The starting design is a 74-residue minibinder that rests its second and third helices, and the loop between them, against the SH2 domain of human lymphocyte cytosolic protein 2.

The target: WYVSYITRPEAEAALRKINQDGTFLVRDSSKKTTTNPYVLMVLYKDKVYNIQIRYQKESQVYLLGTGLRGKEDFLSVSDIIDYFRKMPLLLIDGKNRGSRYQCTLTHAA

The starting binder: GKKEEIKRMIKRLMKRAKKLMKKASPRNKKILKRLLKDLKWLQKEYEDEEDAMAILYFIIDVLAEIKAEQKAQQ

Co-folded model of the target and the binder:
């Protein structure tokens, strides 16, 4: 599920080729900082969501987005993926206030 | 434009979180500290305005829930 050397538009196109709810991949963040190393991309109902995978140096843990829903801290990116294959991931559309969806990770792109 | 709007929203939400912190339960203080860290991170590290807005919508809802809890305790 980790894809190196891929841009945000290229990654979106890859997800849309599969076009199944919960299709996902992990790419490098365009910011390329140690605290913002990766992005989880998830397709749900024909929309691609981009959720930052953050790294906290002081506690040596990863967080998905805000880290306030479900499990907050992870030891690895693989642990994030394994958790959200089983537990619903909250999806919020930044273009539509109040829209909230949930899905599990299903197919790696 | 949208970047300016996001900057203003971040500043406003930080002020709201700090105000709520003063009377927050220990559980809500932990949440508010996390939200303040998220807001500081957002000032510098989002790729796209849509991504930032999704996080800001979530934070707005959490702050509203905490505020409602504090009013119910009056």
């Amino acid at each position: 599920w980790y894809v190196s050397y891929i841009t945000r538009p290229e990654a979106e196109a890859a997800l849309r080729k599969i076009n199944q709810d919960g299709t996902f991949l992990v790419r490098d963040s365009s910011k390329k900082t140690t605290t913002n190393p990766y992005v989880l991309m998830v397709l749900y109902k024909d929309k691609v969501y981009n959720i930052q995978i953050r790294y906290q140096k002081e506690s040596q843990v990863y967080l998905l987005g805000t880290g306030l829903r479900g499990k907050e801290d992870f030891l690895s990116v693989s642990d994030i993926i394994d958790y959200f294959r089983k537990m619903p991931l909250l999806l919020i559309d930044g273009k539509n206030r109040g829209s909230r969806y949930q899905c599990t990770l299903t197919h790696a792109a | 434009g949208k970047k300016e709007e996001i900057k203003r929203m971040i500043k406003r939400l930080m002020k709201r979180a700090k105000k709520l912190m003063k009377k927050a339960s220990p559980r809500n203080k932990k949440i508010l500290k996390r939200l303040l860290k998220d807001l500081k991170w957002l000032q510098k590290e989002y790729e796209d305005e849509e991504d930032a807005m999704a996080i800001l919508y979530f934070i707005i809802d959490v702050l509203a829930e905490i505020k409602a809890e504090q009013k119910a305790q009056q």

The binder's loop sets Glu47 against target Arg8 and Arg27. Helix 2 runs past target Arg54 and Leu68, while helix 3 lies over target Ile92 and Gly94. All structures and outcomes here are computed rather than measured, so real binding may differ.

## Positions 38, 50 and 57

In the binder, Asp38 pairs with target Arg54, Glu50 with target Lys47 and Lys95, and Tyr57 rests on target Ile92, Gly94 and Arg97. Tighter or looser binding with tyrosine in place of Asp38, leucine in place of Glu50 and aspartate in place of Tyr57?

Looser, by prediction. Tyr38 lies against target Arg54 without a salt bridge, while Leu50 and Asp57 find no lasting partner. Lost charge pairing and lost packing may both contribute. The starting design remains the parent, the best design so far and the basis of the next variant.

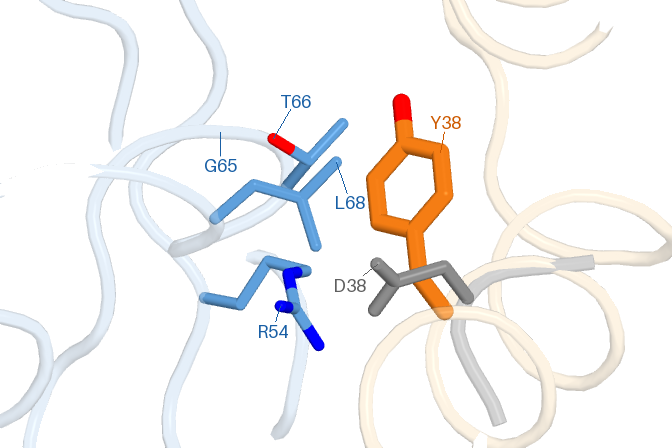
Tyrosine in place of Asp38 near target Arg54, Gly65 and Thr66, with the old side chain gray, the new one orange and the target blue. The close-ups each come from a single predicted structure, whose polar contacts are dashed; some don't hold up in repeat predictions, and the text doesn't count them.

## Positions 38, 40, 50 and 58

Binder Asp38 and Glu50 form salt bridges, Lys40 has no regular target partner, and Phe58 nestles among target Thr66, Leu68, Arg69, Leu90 and Ile92. Does a variant with asparagine in place of Asp38, arginine in place of Lys40, proline in place of Glu50 and aspartate in place of Phe58 lose affinity?

Yes, predicted affinity is probably lost, and the parent stays. Asn38 hydrogen-bonds to target Arg54, and Asp58 pairs with target Arg69 and Arg100. That may not repay the salt bridges lost at binder positions 38, 47 and 50, or the ring's contact with the target leucines.

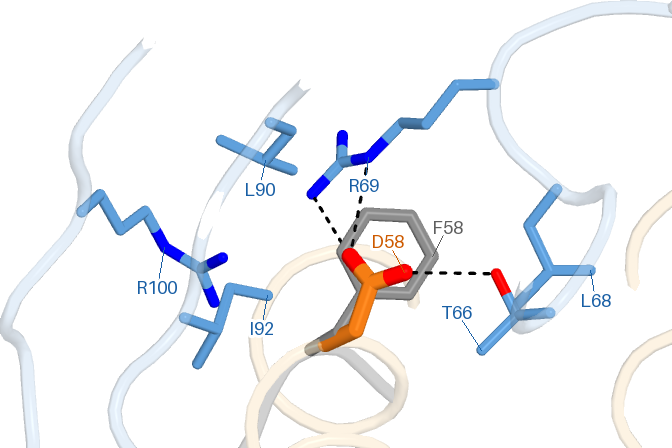
Aspartate in place of Phe58, near target Thr66, Arg69, Ile92 and Arg100.

## Positions 41, 57 and 60

Binder Trp41 leans on target Gln52 and Arg54, Tyr57 covers the area around target Gly94, and Ile60 grazes target Arg97. Would glutamine in place of Trp41, tryptophan in place of Tyr57 and aspartate in place of Ile60 tighten or loosen the grip?

Loosen it, the prediction says, so the parent is kept. Gln41 only brushes target Asn36, Trp57 misses target Gly94, and Asp60 holds nothing steadily. Reduced packing on both helices is a plausible cause.

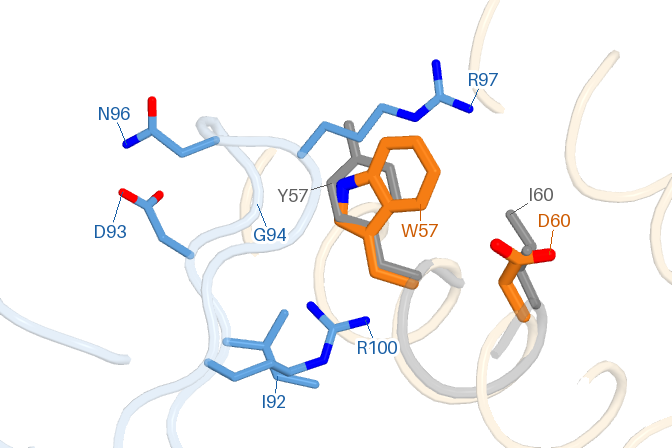
Tryptophan in place of Tyr57 and aspartate in place of Ile60, near target Ile92, Gly94 and Arg97.

## Position 58

Binder Phe58 sits on the largely nonpolar patch around target Leu68, Leu90 and Ile92. Does tyrosine in place of Phe58 tend to improve or spoil binding?

It tends to improve predicted binding slightly, and this variant becomes the parent. Tyr58 keeps most of the packing and adds hydrogen bonds to the backbone of target Leu68 and Arg69. Its hydroxyl seems to use the patch's polar edge while the ring still covers the nonpolar part.

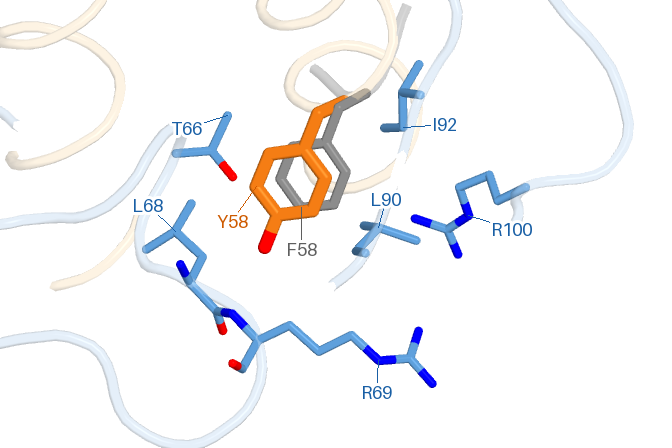
Tyrosine in place of Phe58, near target Leu68, Arg69, Leu90 and Ile92.

## Positions 45, 54, 55 and 61

Binder Glu45 hydrogen-bonds to target Thr33, Thr35 and Asn36, Ala54 touches target Ile92, Ile55 grazes target Gln52, and Asp61 pairs with target Arg97 and Arg100. Is a variant with glycine in place of Glu45, glutamine in place of Ala54 and glutamate in place of both Ile55 and Asp61 a weaker or stronger partner?

Stronger, it appears from the prediction, and all four replacements carry forward. Glu55 forms a salt bridge with target Arg54, and Gln54 hydrogen-bonds to the backbone of target Asn50. Glu61 keeps target Arg100, while Gly45 makes little contact. Turning an underused isoleucine into a charge partner may help, though no replacement can be credited individually.

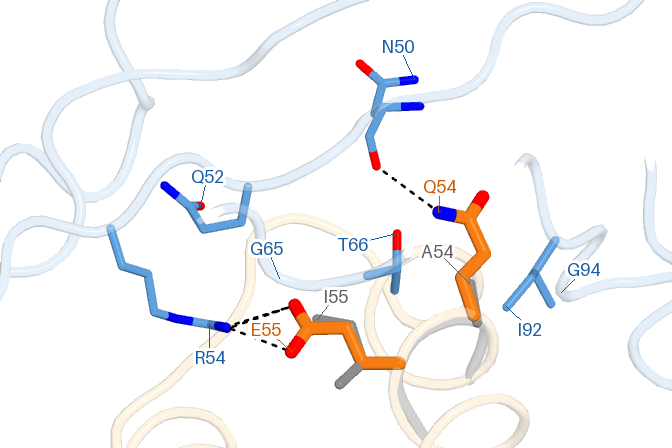
Glutamine in place of Ala54 and glutamate in place of Ile55, near target Asn50, Arg54 and Thr66.

## Positions 34, 41 and 45

Binder Arg34 now meets target Leu63, Leu64 and Glu72, Trp41 lies against target Thr35, Arg54 and Leu63, and Gly45 skims target Lys31. Is it bad news for binding to put lysine in place of Arg34, serine in place of Trp41 and histidine in place of Gly45?

Yes, it's bad news for predicted binding, and the parent stands. Lys34 keeps the salt bridge to target Glu72 but loses the hydrogen bond to the backbone of target Leu64, and Ser41 retains only target Arg54. His45 gains a hydrogen bond to target Ser29, apparently too little to compensate.

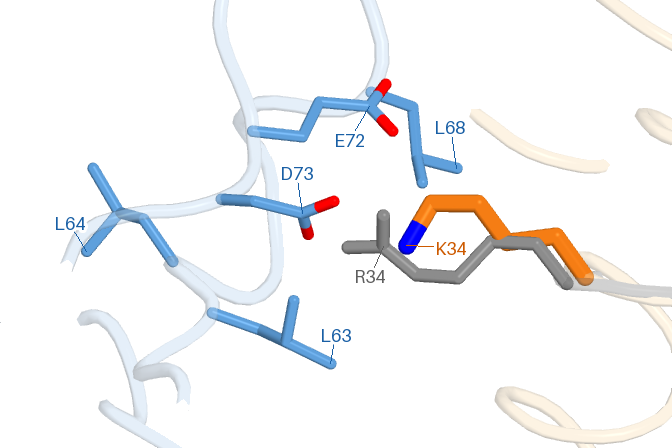
Lysine in place of Arg34, near target Leu63, Leu68 and Glu72.

## Positions 47, 54 and 55

Binder Glu47 pairs with target Arg8 and Arg27 and hydrogen-bonds to target Ser29 and Ser30. Gln54 reaches target Asn50, and Glu55 target Arg54. Tighter or looser with tyrosine in place of both Glu47 and Glu55, and asparagine in place of Gln54?

Far looser, as modelled, so the parent is unchanged. The binder shifts, leaving Tyr47 without a stable contact, while Asn54 and Tyr55 hydrogen-bond to target Gly94 and Thr66, respectively. Neutral rings probably cannot stand in for acids facing arginines.

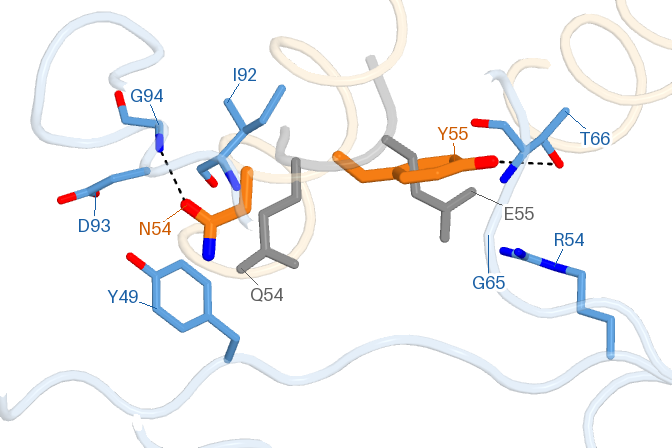
Asparagine in place of Gln54 and tyrosine in place of Glu55, near target Arg54, Thr66 and Gly94.

## Position 50

Binder Glu50 pairs with target Lys47 and Lys95, but also sits near the like charge of target Asp93. Does the variant with glutamine in place of Glu50 lose affinity?

Yes, computed affinity falls, and glutamate stays. Gln50 touches target Lys95 and hydrogen-bonds to its backbone, but the salt bridges are gone. Since the two side chains are similar in size, attraction to the lysines seems to outweigh repulsion from the aspartate.

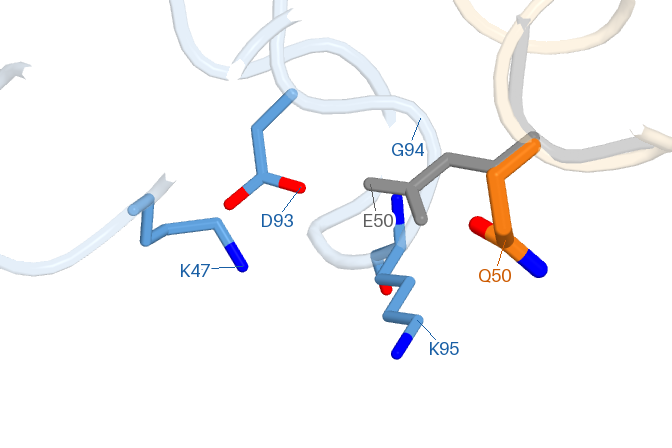
Glutamine in place of Glu50, near target Lys47, Asp93 and Lys95.

## Positions 30, 55, 58 and 61

Binder Lys30 has no lasting target contact, Glu55 and Glu61 pair with target Arg54 and Arg100, and Tyr58 hydrogen-bonds to target Leu68. Would arginine in place of Lys30, isoleucine in place of Glu55, leucine in place of Tyr58 and aspartate in place of Glu61 tighten or loosen the grip?

They are expected to loosen it, and none is kept. Arg30 stays unengaged, Leu58 rests on target Thr66, Leu68 and Ile92, and Asp61 pairs with target Arg97 and Arg100. The salt bridge missing at binder position 55 and the hydrogen bond missing at 58 may explain part of the decline.

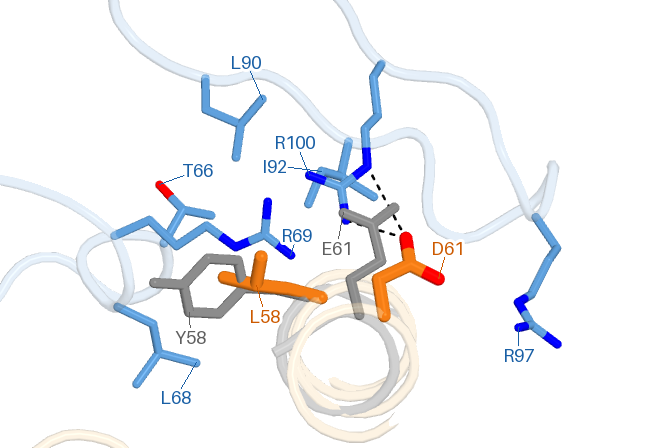
Leucine in place of Tyr58 and aspartate in place of Glu61, near target Leu68, Ile92, Arg97 and Arg100.

## Positions 41, 48 and 58

Binder Trp41 lies against target Thr35, Arg54 and Leu63, Asp48 touches target Arg8, and Tyr58 covers target Thr66, Leu90 and Ile92. Do aspartate in place of Trp41, alanine in place of Asp48 and isoleucine in place of Tyr58 tend to improve or spoil binding?

Together they improve predicted binding, giving a new parent. Asp41 forms salt bridges with target Lys31 and Arg54 and a hydrogen bond with target Asn36. Ala48 hardly reaches target Arg8, and Ile58 keeps target Thr66 and Ile92. An acid may suit the basic surroundings of position 41 better than tryptophan, glutamine or serine, although its effect is not isolated.

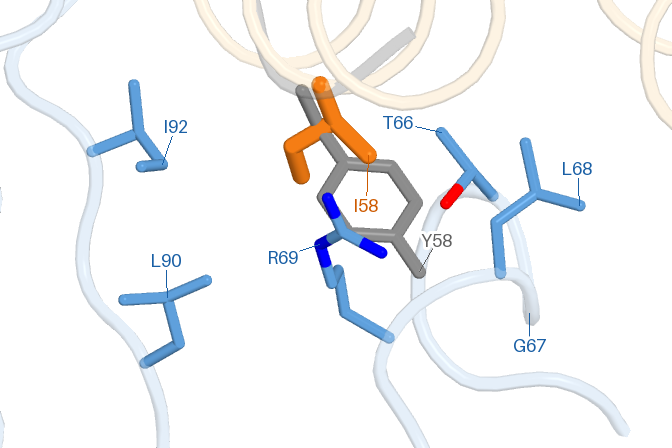
Isoleucine in place of Tyr58, near target Thr66, Leu68 and Ile92.

## Positions 47, 50, 55 and 57

Binder Glu47, Glu50 and Glu55 all pair with basic target residues, and Tyr57 rests on target Ile92, Gly94, Arg97 and Gly98. Is the binder a weaker or stronger partner with tyrosine in place of Glu47, arginine in place of Glu50, threonine in place of Glu55 and glutamine in place of Tyr57?

Far weaker, by prediction, and the parent remains. The binder cannot be placed reliably, so its new contacts are unknown. Removing three acids and adding a positive charge probably spoils the match to this basic surface.

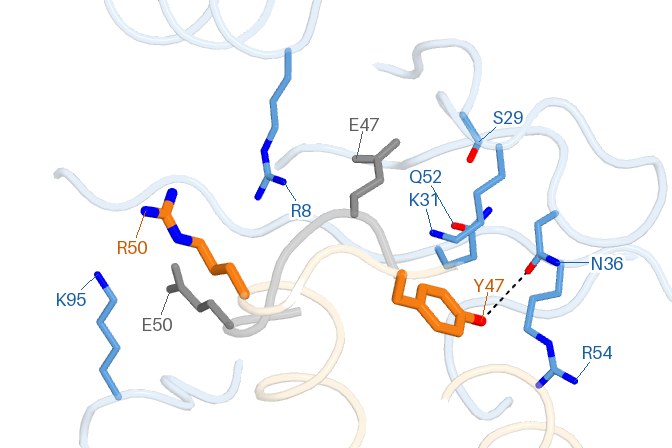
Tyrosine in place of Glu47 and arginine in place of Glu50, with target Arg8, Lys31, Arg54 and Lys95.

## Position 30

Binder Lys30, on helix 2, makes no consistent contact with the target. Is arginine in place of Lys30 bad news for binding?

Yes, modelled binding is worse, so lysine stays. Arg30 finds no partner either, while nearby binder Arg34 trades packing against target Leu63 and Leu68 for target Gly67. The contacts do not clearly explain this result.

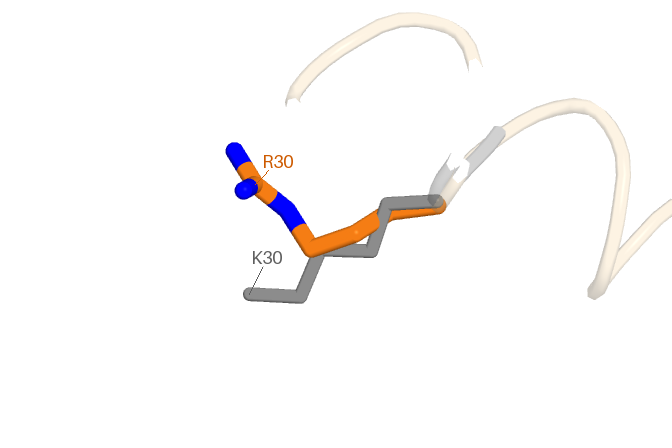
Arginine in place of Lys30, with no target residue close enough to draw.

## Positions 41, 47 and 51

Binder Asp41 pairs with target Lys31 and Arg54, Glu47 with target Arg8 and Arg27, and Asp51 with target Arg8. Tighter or looser with serine in place of Asp41, tryptophan in place of Glu47 and glutamate in place of Asp51?

Much looser in the prediction, and the variant is dropped. Glu51 still pairs with target Arg8, but Ser41 makes only glancing contacts and Trp47 lies against target Gln52 and Arg54. Losing the salt bridges of binder positions 41 and 47 is the likely cost.

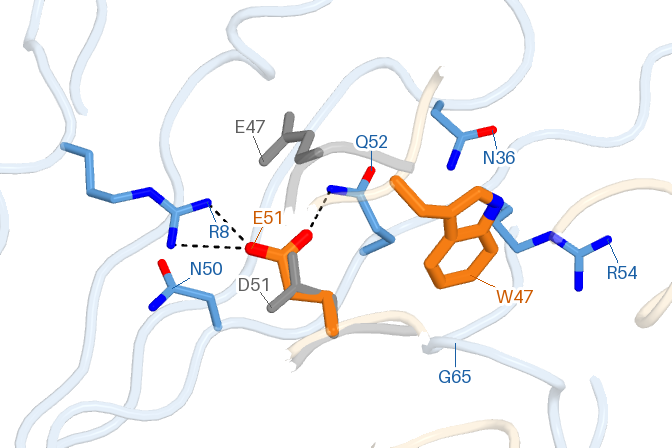
Tryptophan in place of Glu47 and glutamate in place of Asp51, near target Arg8, Gln52 and Arg54, with the old binder laid onto the new pose.

## Positions 3, 50, 54 and 55

Binder Lys3 has no regular target partner, Glu50 pairs with target Lys47 and Lys95, Gln54 hydrogen-bonds to target Asn50, and Glu55 pairs with target Arg54. Is affinity lost with glutamate in place of Lys3, valine in place of Glu50, alanine in place of Gln54 and tyrosine in place of Glu55?

Yes, predicted affinity drops sharply, and the parent holds. Val50 and Tyr55 contact target Gln52, Ala54 touches target Ile92, and Glu3 stays unengaged. Binder positions 50 and 55 lose their salt bridges and Asp41 lets go of target Lys31, which again suggests that charge pairing matters.

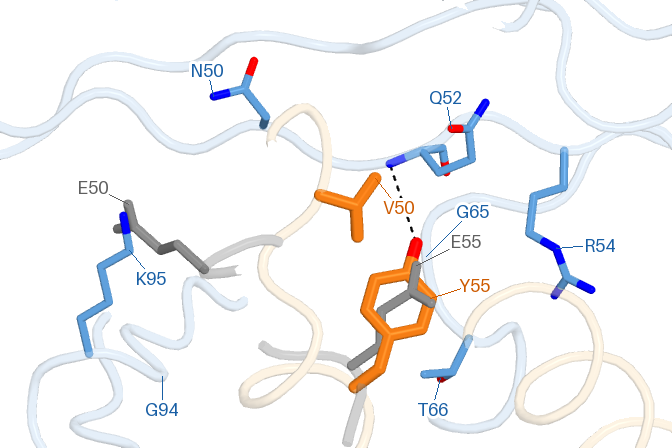
Tyrosine in place of Glu55 and valine in place of Glu50, near target Gln52, Arg54, Thr66 and Lys95.

## What this target wants

The best design overall comes from the variant at positions 41, 48 and 58. It differs from the start by Asp41, Gly45, Ala48, Gln54, Glu55, Ile58 and Glu61, and is predicted to bind far better, with a confidently modelled interface.

Its sequence: GKKEEIKRMIKRLMKRAKKLMKKASPRNKKILKRLLKDLKDLQKGYEAEEDAMQELYIIIEVLAEIKAEQKAQQ

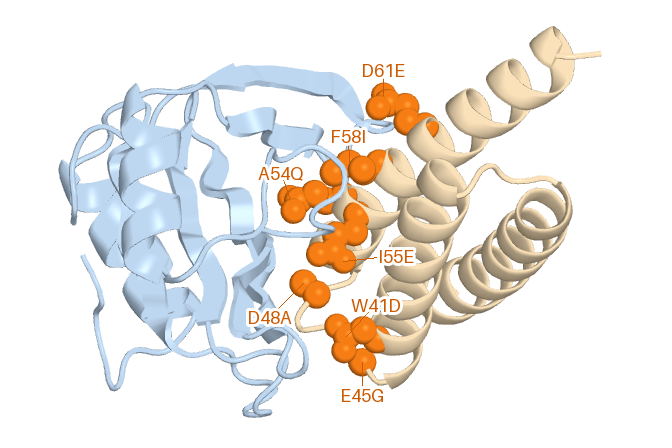
The final complex, with the target pale blue, the binder pale orange and the side chains that differ from the start as orange spheres.

The predictions favor binder acids aimed at the target's basic residues: Glu47 at target Arg8 and Arg27, Glu50 at target Lys47 and Lys95, Asp41 at target Lys31 and Arg54, and Glu55 at target Arg54. Binder Asp38, Asp51 and Glu61 extend that network. The evidence is cleanest for Glu50, the only acid replaced alone, though every variant lacking Glu47 fares far worse.

They also favor packing around target Thr66 and Ile92, supplied by binder Tyr57 and by tyrosine or isoleucine at 58, with Gln54 and Arg34 offering hydrogen bonds to the target backbone. They argue against trading the paired acids for neutral, aromatic or positive side chains, and against arginine at binder position 30. Placement seems to matter as much as charge: variants with aspartate at 57, 60 and probably 58 are predicted to bind less well, although each carries other replacements too.